The starting design was a 63-residue helical minibinder set against a bacterial glycosyl transferase family 28 C-terminal domain-containing protein.

Target sequence: MIFVVLGTHELPFTRLLREVEKQIISGNIKEEVIVQQGHTPYESPHMNMMTFTSYEEMERLYREASMIITHGGTGSITTGAKMGKKMIAAPRLMKYGEHNDDHQLEIVQQFEKTGHILAWYENEDFSEVLKKAKQFEPVPFVSGNDEIISIVRSFIDKHA

Starting design: SFKDLLKEIPFLMFENGFTIVEAIDSMDDIFELLKSKGFKVSEEDYKLFFKFLKDIVEEQEKR

A model of the two together, with the target as the first chain:
Amino acid sequence: MIFVVLGTHELPFTRLLREVEKQIISGNIKEEVIVQQGHTPYESPHMNMMTFTSYEEMERLYREASMIITHGGTGSITTGAKMGKKMIAAPRLMKYGEHNDDHQLEIVQQFEKTGHILAWYENEDFSEVLKKAKQFEPVPFVSGNDEIISIVRSFIDKHA
Amino acid sequence: SFKDLLKEIPFLMFENGFTIVEAIDSMDDIFELLKSKGFKVSEEDYKLFFKFLKDIVEEQEKR
Repeated sequence: MIFVVLGTHELPFTRLLREVEKQIISGNIKEEVIVQQGHTPYESPHMNMMTFTSYEEMERLYREASMIITHGGTGSITTGAKMGKKMIAAPRLMKYGEHNDDHQLEIVQQFEKTGHILAWYENEDFSEVLKKAKQFEPVPFVSGNDEIISIVRSFIDKHA
Repeated sequence: SFKDLLKEIPFLMFENGFTIVEAIDSMDDIFELLKSKGFKVSEEDYKLFFKFLKDIVEEQEKR
């Protein structure tokens, strides 16, 4: 199944859901689609919609998914990347009322440049990104968090 | 100063071989660490830290 993640942002991201629905109707997506829609008001007979669910259920859906389609939130991207998941990230954009700034665009660009994800930018053909996804092997993302925090703590203690 | 820490921590991470995406993944924890040390942190500090991360990577790419 394909898991679509919109996160918890209060502004709607219907643009992504309309595009995913279009790919289902056109036959480019044939798997079951489960959507964590958050605050986005959207209904579809083609997708299994939920607003929010438990952390445990989110983790289960991430692990079971054959592919993840996500907004450009760092947490959503890194969760899937740490599990080695194939992901397409679509940044929320200020111009469409999806976010208060374009920060997600910058996040998605960095994770794409380093080979961890595929990206769907505005004005791109989503079906072409789906074709790329068939052959996409994500660069493994290994958390350096413990080592980073240790190094930064030592630095702060020495210079503070 | 606190502003000096926001500028220097990005350099420290890259000198130790971490990537920008590893730094981005750790930003929340880095800022919790700064708060635990008594620093007052704002959203503008988060944005400034991210700007320093990008500036360093962009400078490296120009070489």

The binder's first helix, the following loop and part of its second helix lay along the target helix bearing Ile148, Val152, Phe155 and Ile156. The beginning of the second helix met target Gln110, Phe111 and Phe141, while the third ran past Glu106 and Lys113. All structures and binding outcomes here were computed, and none was measured. Each round tested a swap in the binder against the incumbent, the best design up to that point.

Round 1 tried p.Val21Gly in the second helix, where valine nestled among target Gln110, Phe111, Thr114 and Phe141. The variant was predicted to bind far worse. Glycine only grazed the two phenylalanines, so it probably left a hydrophobic pocket empty, and it may also have loosened the helix.

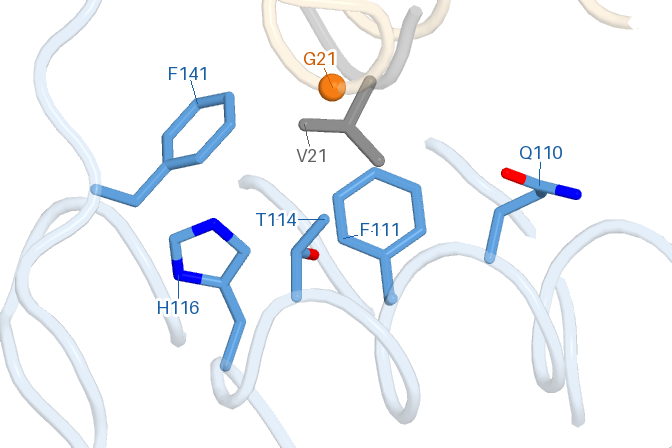
The p.Val21Gly site with target Gln110, Phe111, Thr114, His116 and Phe141, showing the old side chain in gray, the new in orange and target residues in blue. Each close-up shows one of several predicted models, with close polar atoms joined by dashes; the description keeps to bonds found in a majority of the models.

Next door, p.Ile20Glu replaced an isoleucine resting on target Gln110. Round 2 was predicted to be strongly deleterious. The glutamate could not be placed with confidence, so the contacts offered no explanation, although a charge may be unwelcome in place of this nonpolar side chain.

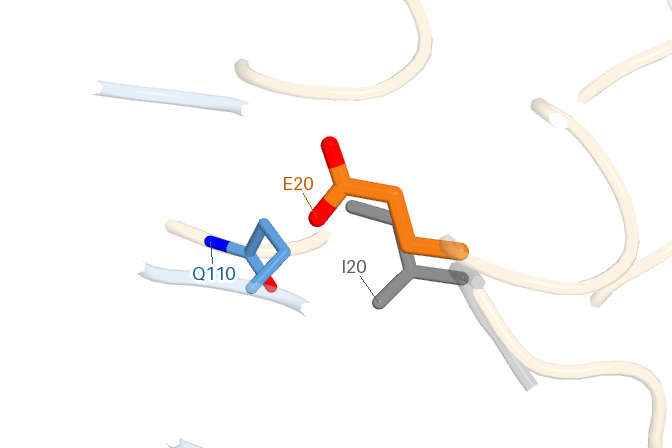
The p.Ile20Glu swap beside target Gln110.

Round 3, p.Val21Ile, added a carbon to the valine held by target Gln110, Phe111, Thr114 and Phe141. Predicted binding was much worse. Isoleucine kept those partners and reached His116, but binder Ile30 lost target Ile148. A snug pocket would account for this, with even a little extra bulk shifting the helix.

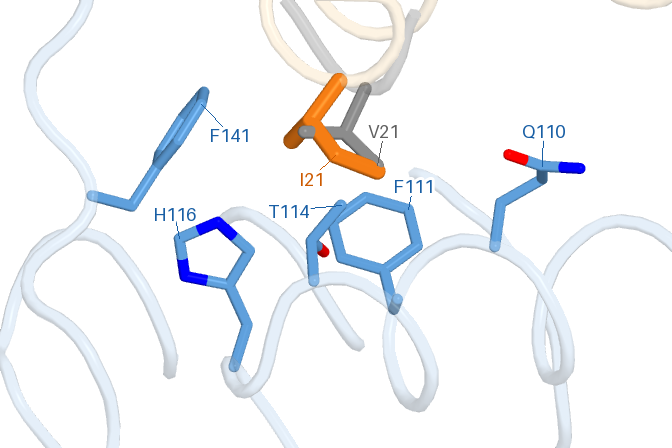
The p.Val21Ile swap among target Gln110, Phe111, Thr114, His116 and Phe141.

In round 4, p.Leu33Lys changed a second-helix leucine that lay against target Val152, Arg153 and Ile156. It was predicted to bind far worse. Lysine retained Arg153 and Ile156 and formed a salt bridge with Asp157, but left Val152, and contacts around the binder's first helix rearranged. The ion pair apparently could not repay the lost hydrophobic fit.

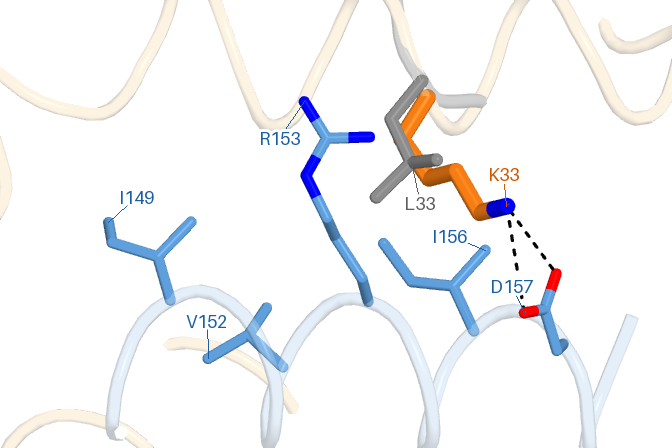
The p.Leu33Lys swap with target Ile149, Val152, Arg153, Ile156 and Asp157.

Round 5 gave the same leucine, on target Val152, Arg153 and Ile156, an uncharged polar replacement, p.Leu33Gln. This was predicted to be deleterious. Glutamine hydrogen-bonded to Arg153 and touched Ile149 while abandoning Val152 and Ile156, again suggesting that nonpolar cover was worth more here than a polar bond.

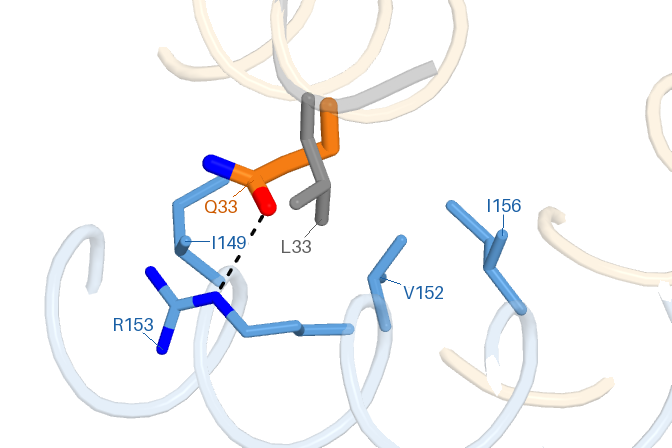
The p.Leu33Gln swap with target Ile149, Val152, Arg153 and Ile156.

In the third helix, Phe50 spread across target His103, Glu106 and Ile107, and round 6 tested p.Phe50Ile. The design was predicted to bind much worse. Isoleucine merely brushed Glu106 and Ile107, and binder Ile24 lost target Gln110. Though hydrophobic, it probably lacked the ring's reach.

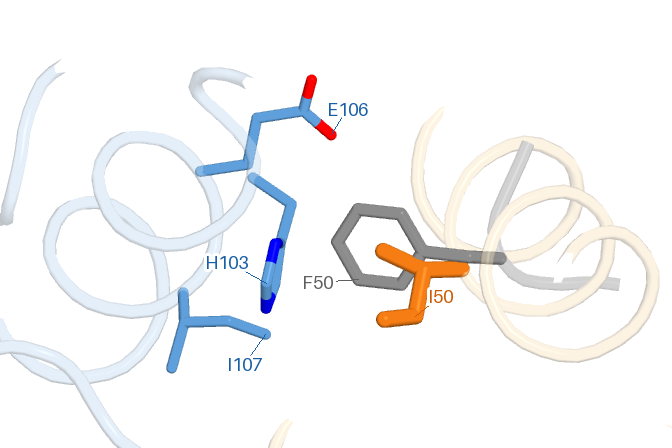
The p.Phe50Ile swap facing target His103, Glu106 and Ile107.

With p.Phe50Thr, round 7 exchanged that ring on target His103, Glu106 and Ile107 for a small polar side chain. The predicted effect was severely deleterious. Threonine held only His103, and both variants pointed to a need for a large side chain to span this patch.

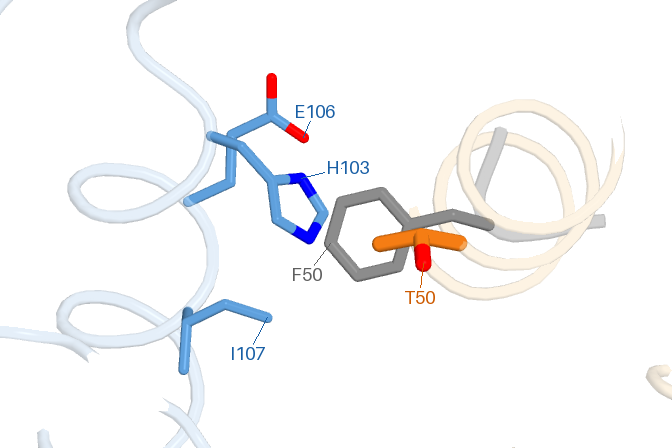
The p.Phe50Thr swap facing target His103, Glu106 and Ile107.

Round 8 used p.Glu61Asp to shorten a third-helix glutamate that formed a salt bridge with target Lys113. It was predicted to be neutral, and the incumbent stayed. Aspartate made the same bridge, presumably because the flexible lysine could meet either acid.

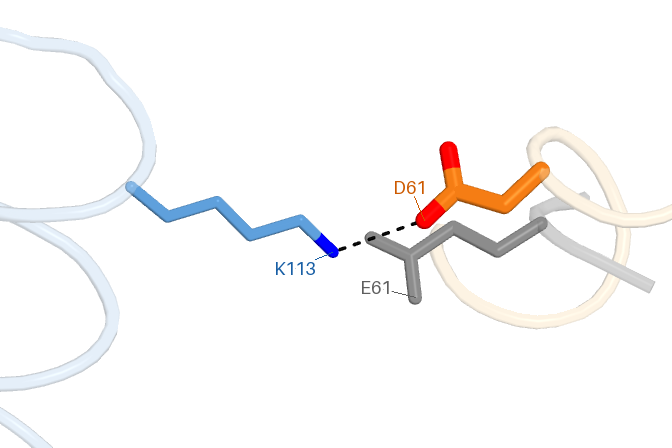
The p.Glu61Asp swap opposite target Lys113.

Round 9 brought p.Val57Asn, at a third-helix position with no consistent target contact. The variant was predicted to bind better and became the incumbent. Asparagine came only fleetingly against target Gln110. An amide may suit that polar neighbour, but so faint a contact did not explain the gain.

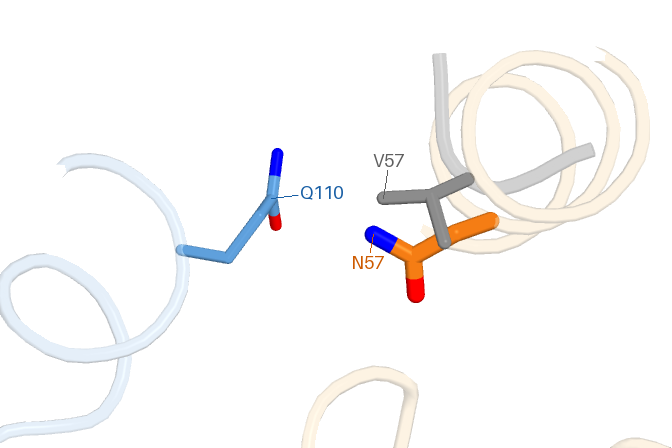
The p.Val57Asn swap near target Gln110.

Ser26, in the second helix, hydrogen-bonded to target Asn145 and leaned on Ile148 when round 10 applied p.Ser26Gly. Binding was predicted to worsen. Glycine scarcely met Asn145, and binder Lys37 came away from target Ile156. Losing the hydroxyl was a likely cause, perhaps along with a more flexible helix.

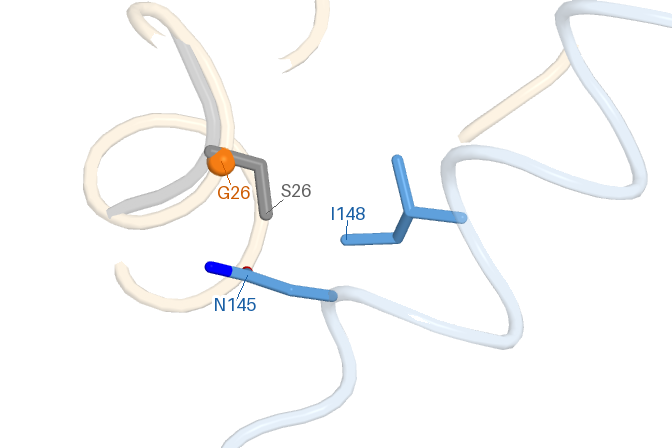
The p.Ser26Gly swap beside target Asn145 and Ile148.

Round 11, p.Glu22Gln, took the charge off a second-helix glutamate that only skimmed target Phe141, Val142, Gly144 and Ile148. The swap was predicted to be beneficial and joined Asn57 in the incumbent. Glutamine settled on Phe141 and hydrogen-bonded to the Val142 backbone, while binder Phe18 gained target Gly144. An amide can donate a hydrogen bond, which a carboxylate cannot, and is easier to bury beside a ring, which probably helped it engage this loop.

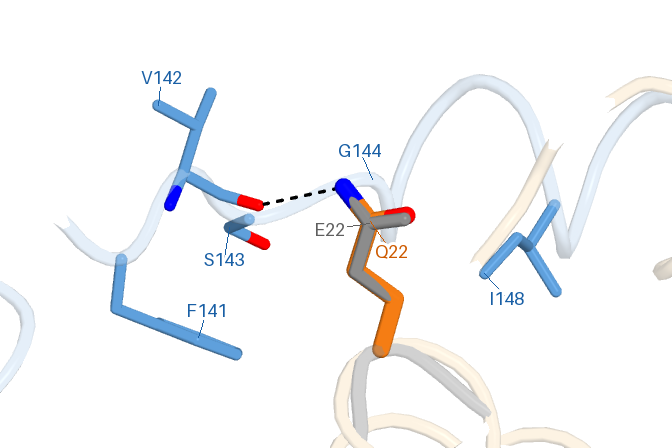
The p.Glu22Gln swap along target Phe141, Val142, Ser143, Gly144 and Ile148.

Round 12 introduced p.Val21Phe where valine sat among target Gln110, Phe111, Thr114 and Phe141. The result was predicted to bind far worse. The ring reached Thr78, Ala81 and His116 but gave up Gln110 and Thr114, and binder Gln22 lost target Phe141. Together with glycine and isoleucine, this suggested a site closely fitted to valine.

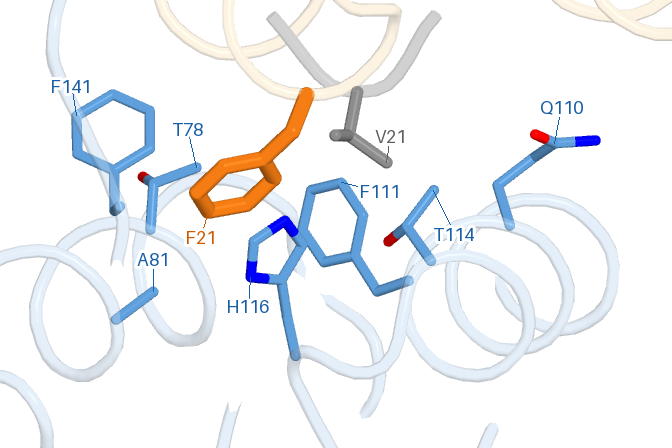
The p.Val21Phe swap among target Thr78, Ala81, Gln110, Phe111, Thr114, His116 and Phe141.

The swap in round 13, p.Lys51Asn, concerned a third-helix lysine without a lasting target partner. Predicted binding was essentially unchanged, and it was not kept. Asparagine just grazed target Glu106, consistent with a position at the margin of the interface.

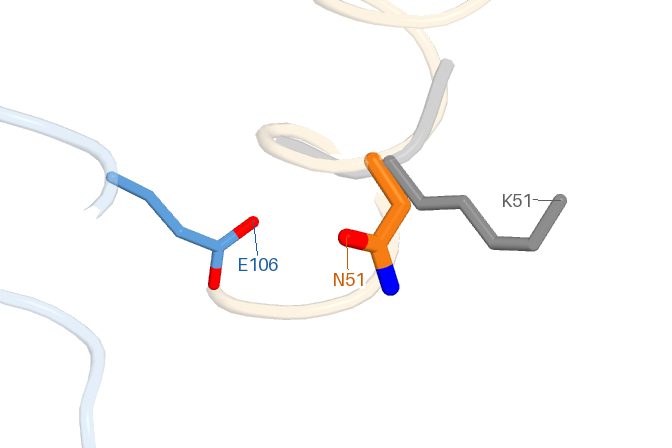
The p.Lys51Asn swap near target Glu106.

For round 14, p.Asp25Glu lengthened a second-helix aspartate that hydrogen-bonded to target Thr78, touched Phe141 and paired with Lys82. This was predicted to be neutral, so aspartate remained. Glutamate preserved the salt bridge and packing but moved its hydrogen bond to Ser143, seemingly an even trade.

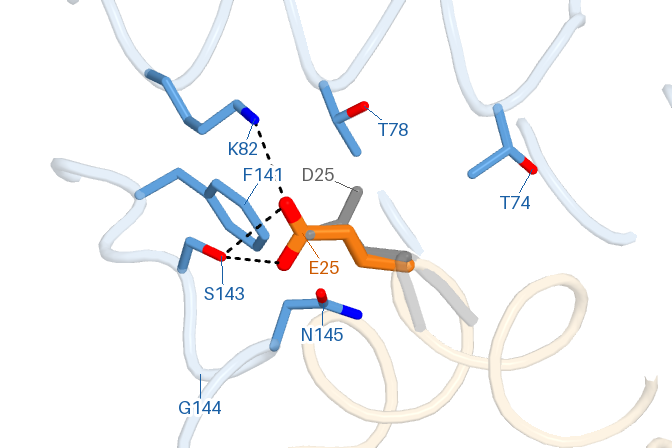
The p.Asp25Glu swap with target Thr74, Thr78, Lys82, Phe141, Ser143, Gly144 and Asn145.

Round 15 reversed a charge with p.Glu8Lys, where the first-helix glutamate lay on target Phe155. The variant was predicted to bind about as well as the incumbent, which stood. Lysine lay on the same ring, so the contact likely depended on the side chain's carbon stem more than its charge.

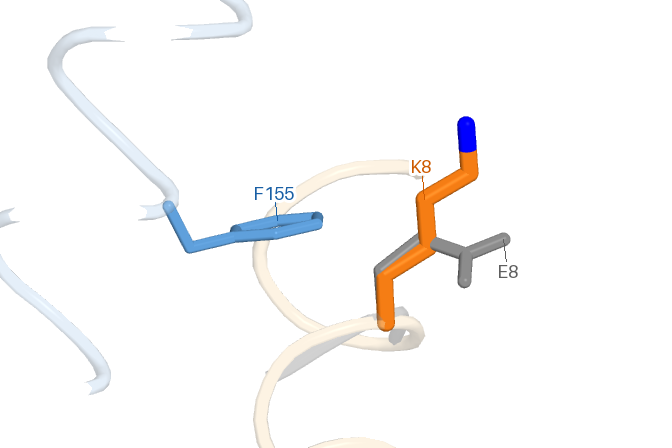
The p.Glu8Lys swap against target Phe155.

In round 16, p.Leu33Ala trimmed the leucine covering target Val152, Arg153 and Ile156. It was predicted to be highly deleterious. Alanine touched only Arg153, and binder Ile9 and Met13 lost target Val152 and Ile148, respectively. Read alongside lysine and glutamine, this implied a need for both bulk and nonpolar character.

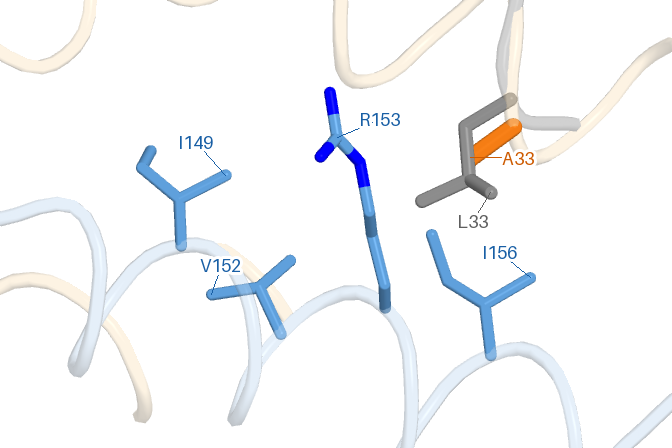
The p.Leu33Ala swap with target Ile149, Val152, Arg153 and Ile156.

Round 17 tested p.Lys47Tyr on a third-helix lysine salt-bridged to target Asp101. The prediction was neutral, and lysine was retained. Tyrosine hydrogen-bonded to Asp101 and rested on His103, which may have offset the missing ion pair.

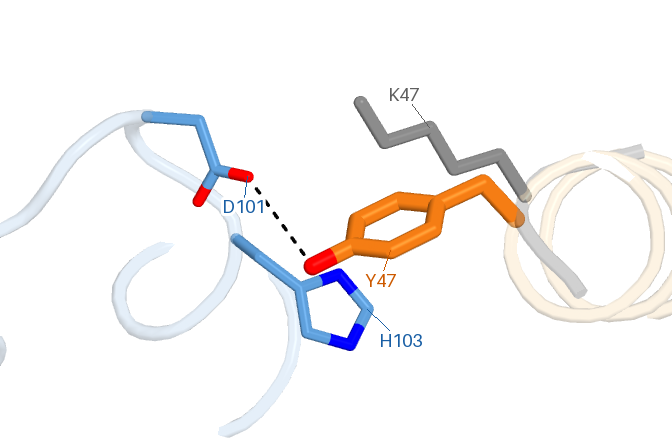
The p.Lys47Tyr swap beside target Asp101 and His103.

Round 18, p.Met13Tyr, altered a first-helix methionine in contact with target Ile148. It was predicted to bind worse. Tyrosine still met Ile148, but binder Leu12 left target Ile151, and the hydrogen bonds from binder Asp25 and Ser26 to target Thr78 and Asn145 disappeared. The rigid ring probably displaced its neighbours.

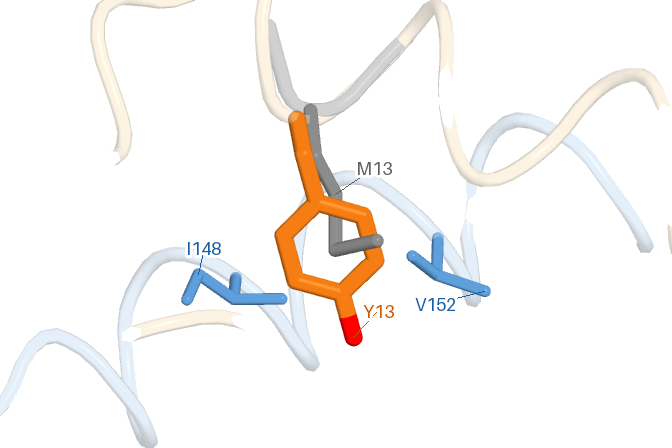
The p.Met13Tyr swap near target Ile148 and Val152.

The best design overall was p.Glu22Gln+p.Val57Asn. It was predicted to bind far better than the start, with a confidently modelled interface.

Final design: SFKDLLKEIPFLMFENGFTIVQAIDSMDDIFELLKSKGFKVSEEDYKLFFKFLKDINEEQEKR

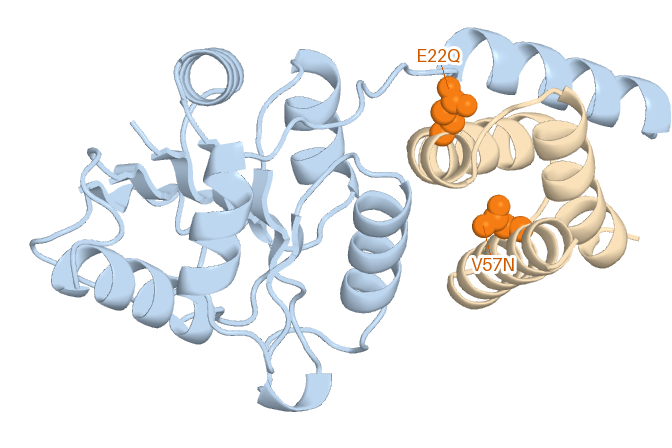
The whole final complex, with the target pale blue, the binder pale orange and side chains that differ from the start as orange spheres.

Against this target, the predictions favored closely fitted hydrophobic side chains at the main anchors: valine at binder position 21 against target Phe111 and Phe141, leucine at 33 over Val152 and Ile156, and phenylalanine at 50 on Glu106 and Ile107. Isoleucine at 20 and flexible methionine at 13 were also preferred, though each faced only one alternative.

Among polar positions, the predictions favored glutamine at binder 22 for the target's Phe141–Val142 loop, serine at 26 for Asn145, and asparagine at 57 for reasons that remained unclear. Either acid served at 25 and 61, opposite target Lys82 and Lys113, and positions 8, 47 and 51 tolerated the swaps tried. They argued against shrinking the anchors, making them polar or charged, or adding bulk at 13 and 21, even where the replacement made new contacts.